Interviewer: Our target is a DUF5329 domain-containing protein from Pseudomonas monteilii.

Its sequence: MRSVLTAGLLLLSMSALAYSVPESFSAALASAKAAADQGEACMTELKTTGRIEACRFFSKSHDVYKVKLRNLQSTLSEAKGGPEAAASEISSEDWTALKNEGKKIQLTIDYVDSYAEFHK

The starting design, a 68-residue minibinder: MRRRLSPSEERREALKALYYETLRDYGREIVRNGPSPASRRELRRVARNLAELSGREEFRELAEDYLA

The predicted pose of the binder on its target:
Amino acid sequence: MRSVLTAGLLLLSMSALAYSVPESFSAALASAKAAADQGEACMTELKTTGRIEACRFFSKSHDVYKVKLRNLQSTLSEAKGGPEAAASEISSEDWTALKNEGKKIQLTIDYVDSYAEFHK
Amino acid sequence: MRRRLSPSEERREALKALYYETLRDYGREIVRNGPSPASRRELRRVARNLAELSGREEFRELAEDYLA
């Protein structure tokens, strides 16, 4: 009974919220901006104090970003006209913004990895 | 040679970056947690789409290996 109710609630929740390409994209971009901002804080705190508190917040924001990015990829892959046709619902300017936020996130990851290696 | 991409080319490049990033993310999950039927299926789908978007055969080969 508990398992059936839990599964039913999850299925109803997923079914009740239809994710369009614009909705999935908006969520991905918002989470990318949040993760990129947190990544900047992470790198700054490492540079100035060596403390990792901001990097813990970045890690959480980065996890949310990864979930939203997978959701966007899945929405595009499932679209009837294929990913390229579906992607045309979003402006090239907004696509470039998402790509640039992703680059900022990767910069944080590379910085953190290099910092850890250097300070072994 | 080409300095400026058209709007459609910029979108295509960003789309390739999205699929590549999710490919890497699924790959890391499989290394960490081992493959599952679901993660293999998603990885194959991403790799197939990335092969189509990029024209790079190595992504199609990756998808076909997971089908076997």
């Amino acid at each position: 009974m508990r398992s059936v109710l839990t599964a039913g609630l999850l299925l109803l929740s997923m079914s009740a919220l239809a994710y369009s390409v614009p909705e999935s994209f908006s969520a991905a971009l918002a989470s990318a901006k949040a993760a990129a901002d947190q990544g900047e804080a992470c790198m700054t705190e490492l540079k100035t104090t060596g403390r990792i508190e901001a990097c813990r917040f970045f890690s959480k924001s980065h996890d949310v970003y990864k979930v939203k990015l997978r959701n966007l990829q899945s929405t595009l892959s499932e679209a009837k006209g294929g990913p390229e046709a579906a992607a045309s619902e979003i402006s090239s300017e907004d696509w470039t913004a998402l790509k640039n936020e992703g680059k900022k996130i990767q910069l944080t990851i590379d910085y953190v990895d290099s910092y850890a290696e250097f300070h072994k | 040679m080409r300095r400026r991409l058209s709007p459609s080319e910029e979108r295509r490049e960003a789309l390739k970056a999205l699929y590549y990033e999710t490919l890497r993310d699924y790959g890391r999950e499989i290394v960490r947690n081992g493959p599952s039927p679901a993660s293999r299926r998603e990885l194959r789908r991403v790799a197939r789409n990335l092969a189509e978007l990029s024209g790079r055969e190595e992504f199609r080969e990756l998808a076909e290996d997971y089908l076997a």

Where does the binder sit?

Designer: On a mostly helical surface, from about Y65 to Q106 of the target. Binder helix 1 makes most of the contacts, with support from helix 2. All structures and outcomes here come from a prediction model, so real binding may differ.

Interviewer: Rate the first trial, binder swaps Y19Q and R45H, as positive, negative, or null for affinity.

Designer: Strongly negative, by prediction. Y19 lies against target Q73, L76 and P83 and hydrogen-bonds to Q73 and S77, whereas glutamine only grazes Q73. H45 still meets target S77 but loses arginine's bonds to S74 and E78.

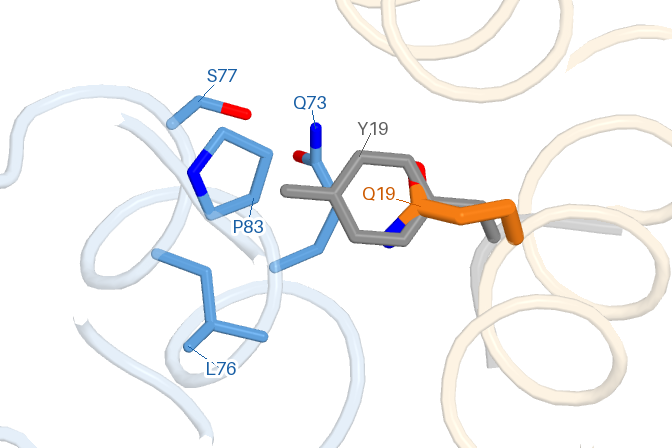
Y19Q, with the old side chain gray, the new one orange, and target Q73, L76, S77 and P83 blue. Here and below, any dashes link polar atoms that lie close in one sampled model; the text counts only contacts that most of the models share.

Interviewer: Could P7E, Y26D and E29L give a tighter hold?

Designer: No, a far looser hold is predicted. In the parent sequence, our best so far, P7 skims target S92, Y26 rests on target R70, and E29 forms a salt bridge with R70. The variant cannot be placed reliably, so its contacts are unknown.

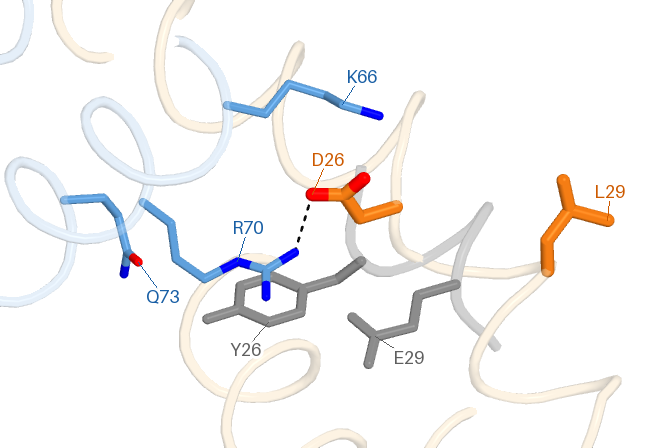
Y26D and E29L beside target K66, R70 and Q73.

Interviewer: If the binder carried E10R, L15I and E29R, would binding get stronger?

Designer: No, it is expected to weaken sharply. L15 touches target P83, E84, A87 and W95, but isoleucine, branching nearer the backbone, keeps only W95. R29 puts a positive charge beside target R70, probably turning attraction into repulsion. Position 10 stays peripheral.

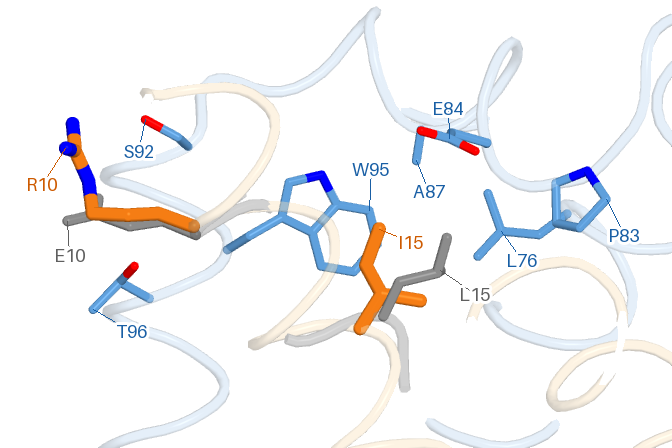
L15I and E10R with target P83, E84, A87, S92 and W95.

Interviewer: Is binding preserved, improved, or reduced following R45A and V46T?

Designer: Greatly reduced, in the model. Alanine cannot reach arginine's target partners S74, S77 and E78, and T46 retains little of valine's contact with target Q73. Binder Y19 also loses its hydrogen bonds to the target backbone.

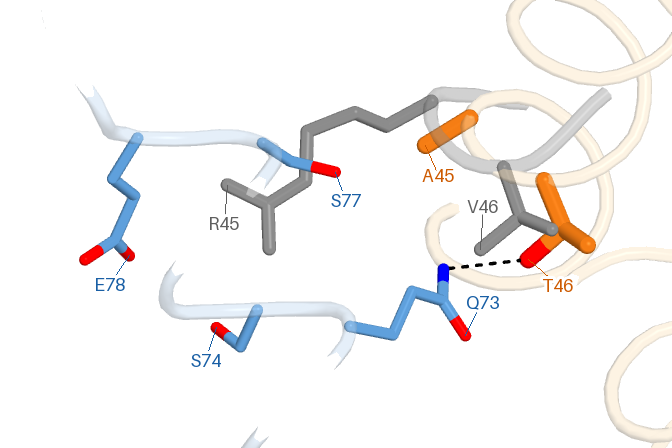
R45A and V46T with target Q73, S74, S77 and E78.

Interviewer: How do you rate Y19Q with D25Q for affinity?

Designer: The prediction is strongly negative. Q19 hydrogen-bonds to target Q73 but lacks the ring's broad packing. Neutral Q25 trades a salt bridge with target R70 for contact with K66.

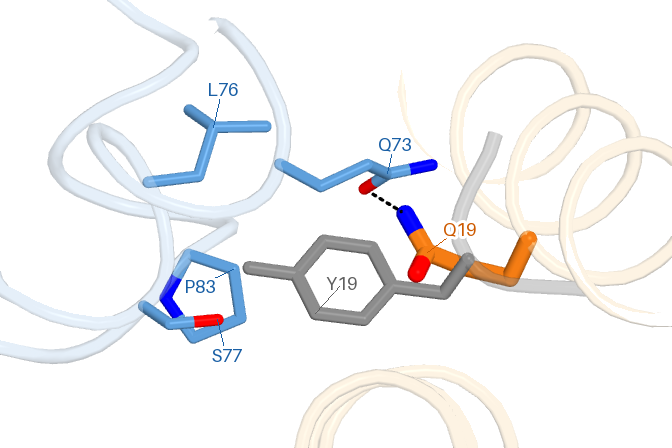
Y19Q among target Q73, L76, S77 and P83.

Interviewer: Could Y19M and V46A tighten the hold?

Designer: No, the modelled hold is much looser. Methionine touches target Q73 without tyrosine's hydrogen bonds, and the smaller A46 lets go of Q73. A greasy side chain alone may not suffice at 19.

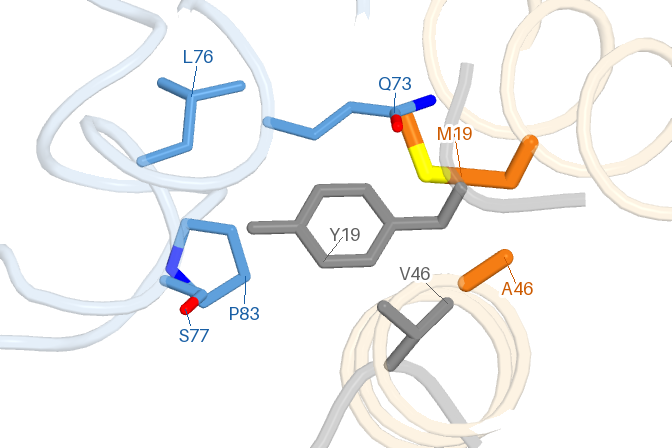
Y19M and V46A with target Q73, L76, S77 and P83.

Interviewer: With R12E, A17R and E21R, would binding get stronger?

Designer: No, predicted binding weakens greatly. In the parent sequence, R12 pairs with target E84, E21 touches target L69, and A17 has no steady partner. No dependable pose emerges, so repulsion between binder E12 and target E84 is only a guess.

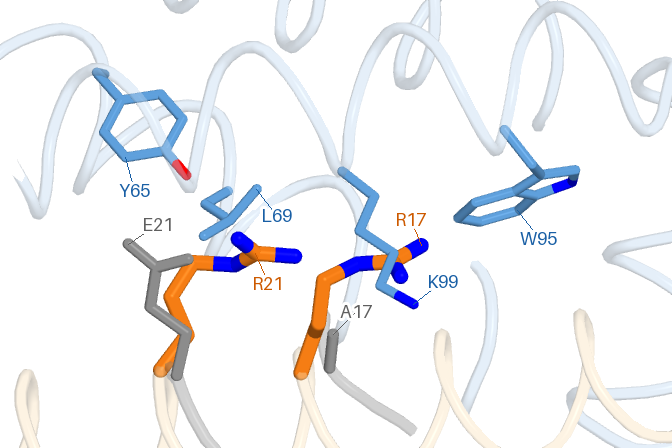
E21R and A17R laid onto the earlier design's pose, with target Y65, L69, W95 and K99.

Interviewer: Do R11Y, A17L and Y26K preserve, improve, or reduce binding?

Designer: They are expected to reduce it severely. They replace R11, which lies across target A87, S88 and W95, and Y26, which covers target R70. Lysine might repel R70, but the variant's placement is too uncertain to tell.

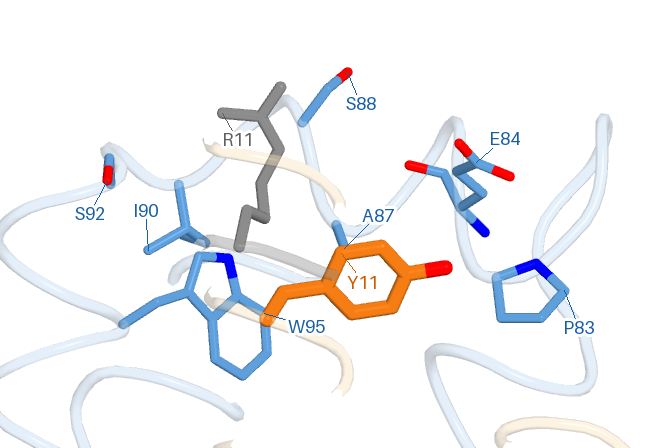
R11Y near target A87, S88, S92 and W95.

Interviewer: Rate Y19D with R45Q for affinity.

Designer: Strongly negative, as computed. Aspartate lacks the ring that spans target Q73, L76 and P83, and glutamine lacks the charge that pairs with target E78. That is chemical inference, since this variant has no trustworthy pose.

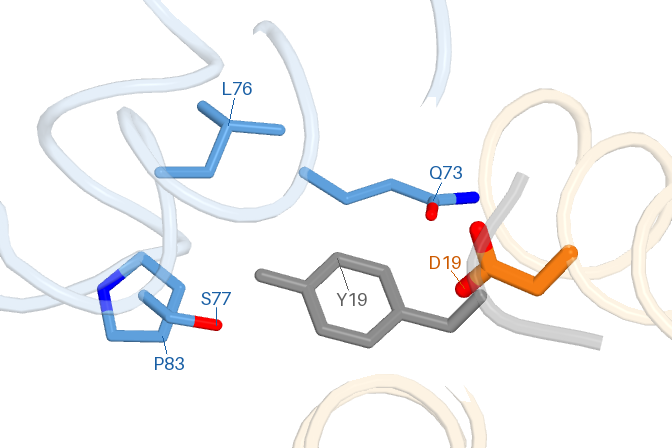
Y19D with target Q73, L76, S77 and P83.

Interviewer: Could R12K and R28E give a tighter hold?

Designer: Yes, a tighter hold is predicted. K12 keeps the salt bridge to target E84 and also nestles against it, while position 28 has no steady contact before or after. Binder L18 and T22 lose some packing, so contacts explain the gain only partly. Both swaps enter the parent sequence.

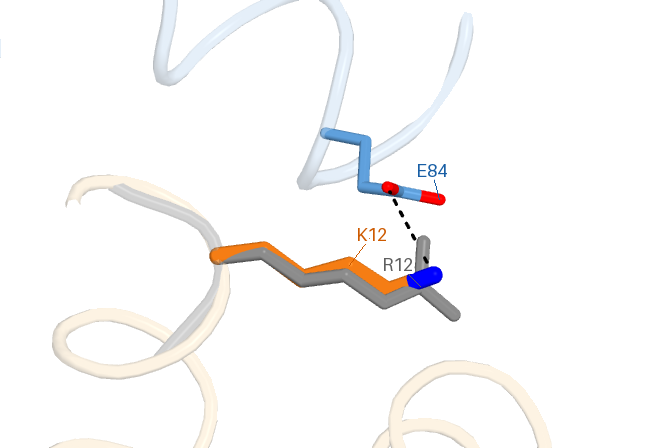
R12K beside target E84.

Interviewer: If it also carried K16V, A17F and E21T, would binding get stronger?

Designer: Yes, it is expected to. F17 reaches target K99, G102 and K103, where alanine has no steady contact; glycine plausibly leaves room for a ring between the lysines. T21 gives up target Y65 and L69, and position 16 stays off the interface. All three join the parent sequence and share the credit.

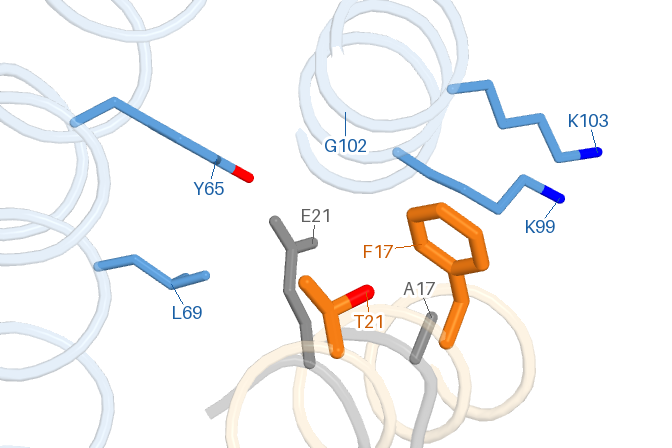
A17F and E21T with target Y65, L69, K99, G102 and K103.

Interviewer: Is binding preserved, improved, or reduced following T22V and A38E?

Designer: Preserved, by prediction. Valine loses threonine's hydrogen bond to target Q73 but extends its packing to L69 and R70, perhaps an even trade. Position 38 has no steady partner either way. Neither swap is kept.

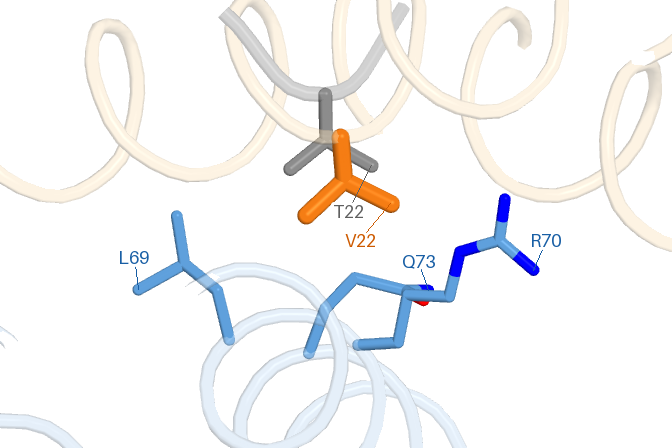
T22V with target L69, R70 and Q73.

Interviewer: Rate R24H, R45H and L53Y for affinity.

Designer: Strongly negative, in the model. H24 loses a hydrogen bond to target Q106. H45 bonds to target S77 instead of S74 and E78, probably because histidine is shorter and mostly uncharged. Y53 keeps target E84 and adds P83.

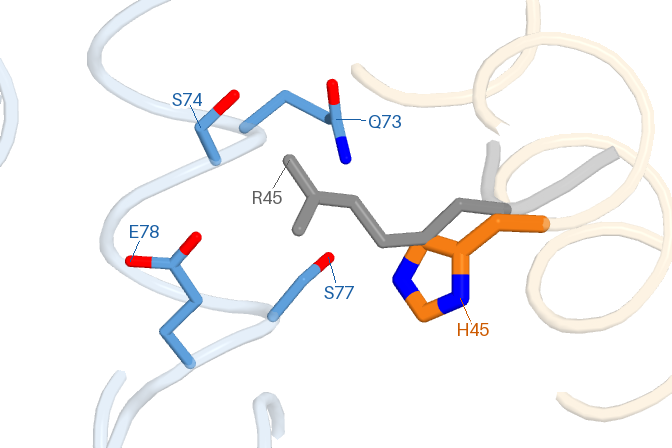
R45H with target Q73, S74, S77 and E78.

Interviewer: Could R11V, Y19H and T22Q tighten the hold?

Designer: No, the computed hold is far looser. V11 keeps target W95 but exchanges A87 and S88 for S92. H19 and Q22 both hydrogen-bond to target Q73, yet binder R45 and N49 lose their bonds to target E78 and S77, suggesting that the disturbance reaches helix 2.

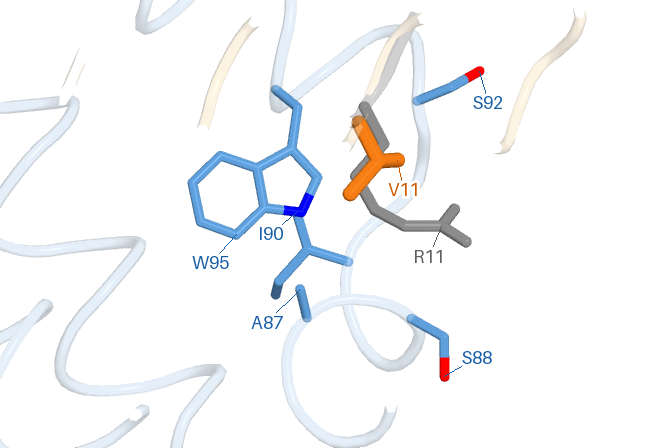
R11V with target A87, S88, S92 and W95.

Interviewer: Would D25E, Y26D and R45L make binding stronger?

Designer: No, much weaker binding is predicted. The longer E25 gains hydrogen bonds to target H62 and Q106, and D26 replaces ring packing on target R70 with a salt bridge. But binder E29 loses its own bridge to R70, and L45 drops all of arginine's contacts, which may outweigh the gains.

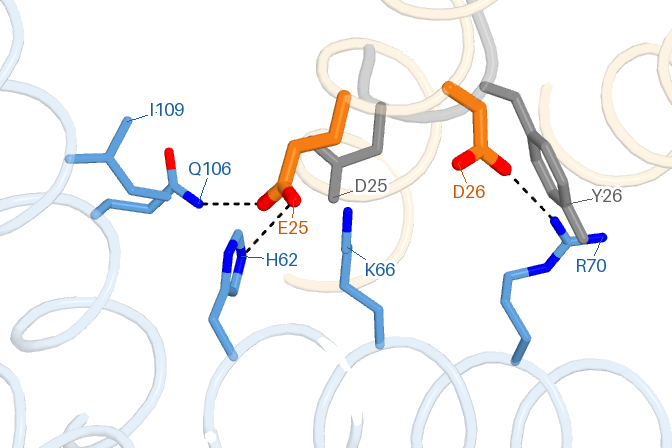
D25E and Y26D with target H62, K66, R70 and Q106.

Interviewer: Is binding preserved, improved, or reduced following L15R, Y26F and L53V?

Designer: Reduced, the model suggests. R15 keeps target A87 and W95 and pairs with E84, but binder K12 loses that same pairing, and the shorter V53 only brushes E84. F26 rests on target R70 as tyrosine does.

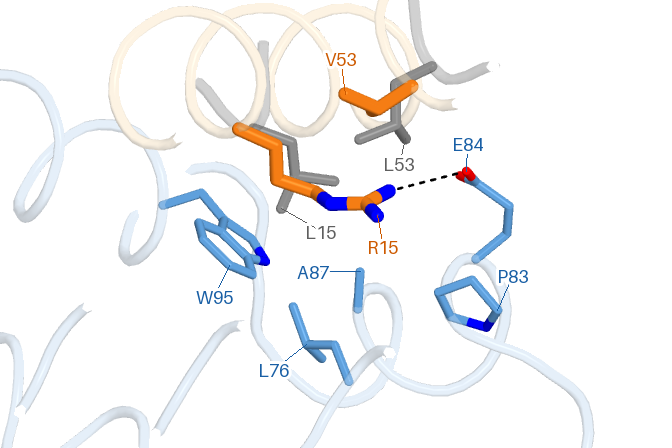
L15R and L53V with target P83, E84, A87 and W95.

Interviewer: Rate K12R, F17D and T22V for affinity.

Designer: Null, most likely, according to the prediction. R12 retains the bridge to target E84. D17 gives up target G102 and K103 but forms a salt bridge with K99, possibly compensating. V22 again trades a hydrogen bond for packing. The parent sequence stands.

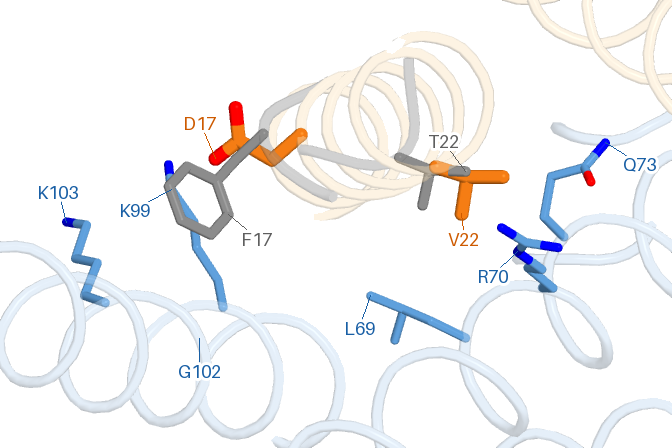
T22V and F17D with target L69, R70, Q73, K99, G102 and K103.

Interviewer: Which design is best overall?

Designer: The one carrying R12K, K16V, A17F, E21T and R28E. It is predicted to bind better than the start, with a confidently modelled interface.

Its sequence: MRRRLSPSEERKEALVFLYYTTLRDYGEEIVRNGPSPASRRELRRVARNLAELSGREEFRELAEDYLA

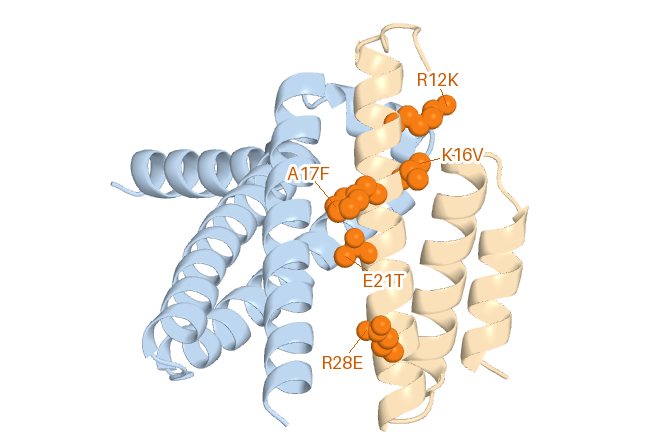
The final complex, target pale blue and binder pale orange, with side chains changed from the start as orange spheres.

Interviewer: What does this target want from a binder?

Designer: Because swaps come in groups, each preference is an inference. The predictions favor tyrosine at binder position 19, packing and hydrogen-bonding at target Q73, and a long, positive arginine at 45, reaching target S74, S77 and E78. Every trial replacing either fares far worse.

Around target W95, they favor the binder's nonpolar A14, L15 and L18 and the long side chain of R11. Charges are best matched, with binder K12 facing target E84, and binder E29 facing target R70 alongside an aromatic ring at 26. There is more latitude at binder position 17, where phenylalanine or aspartate can engage target K99, and at 22, which accepts threonine or valine.

They argue against putting like charges beside target R70 or E84, shortening the main anchors, or adding a salt bridge that merely takes a neighbor's partner.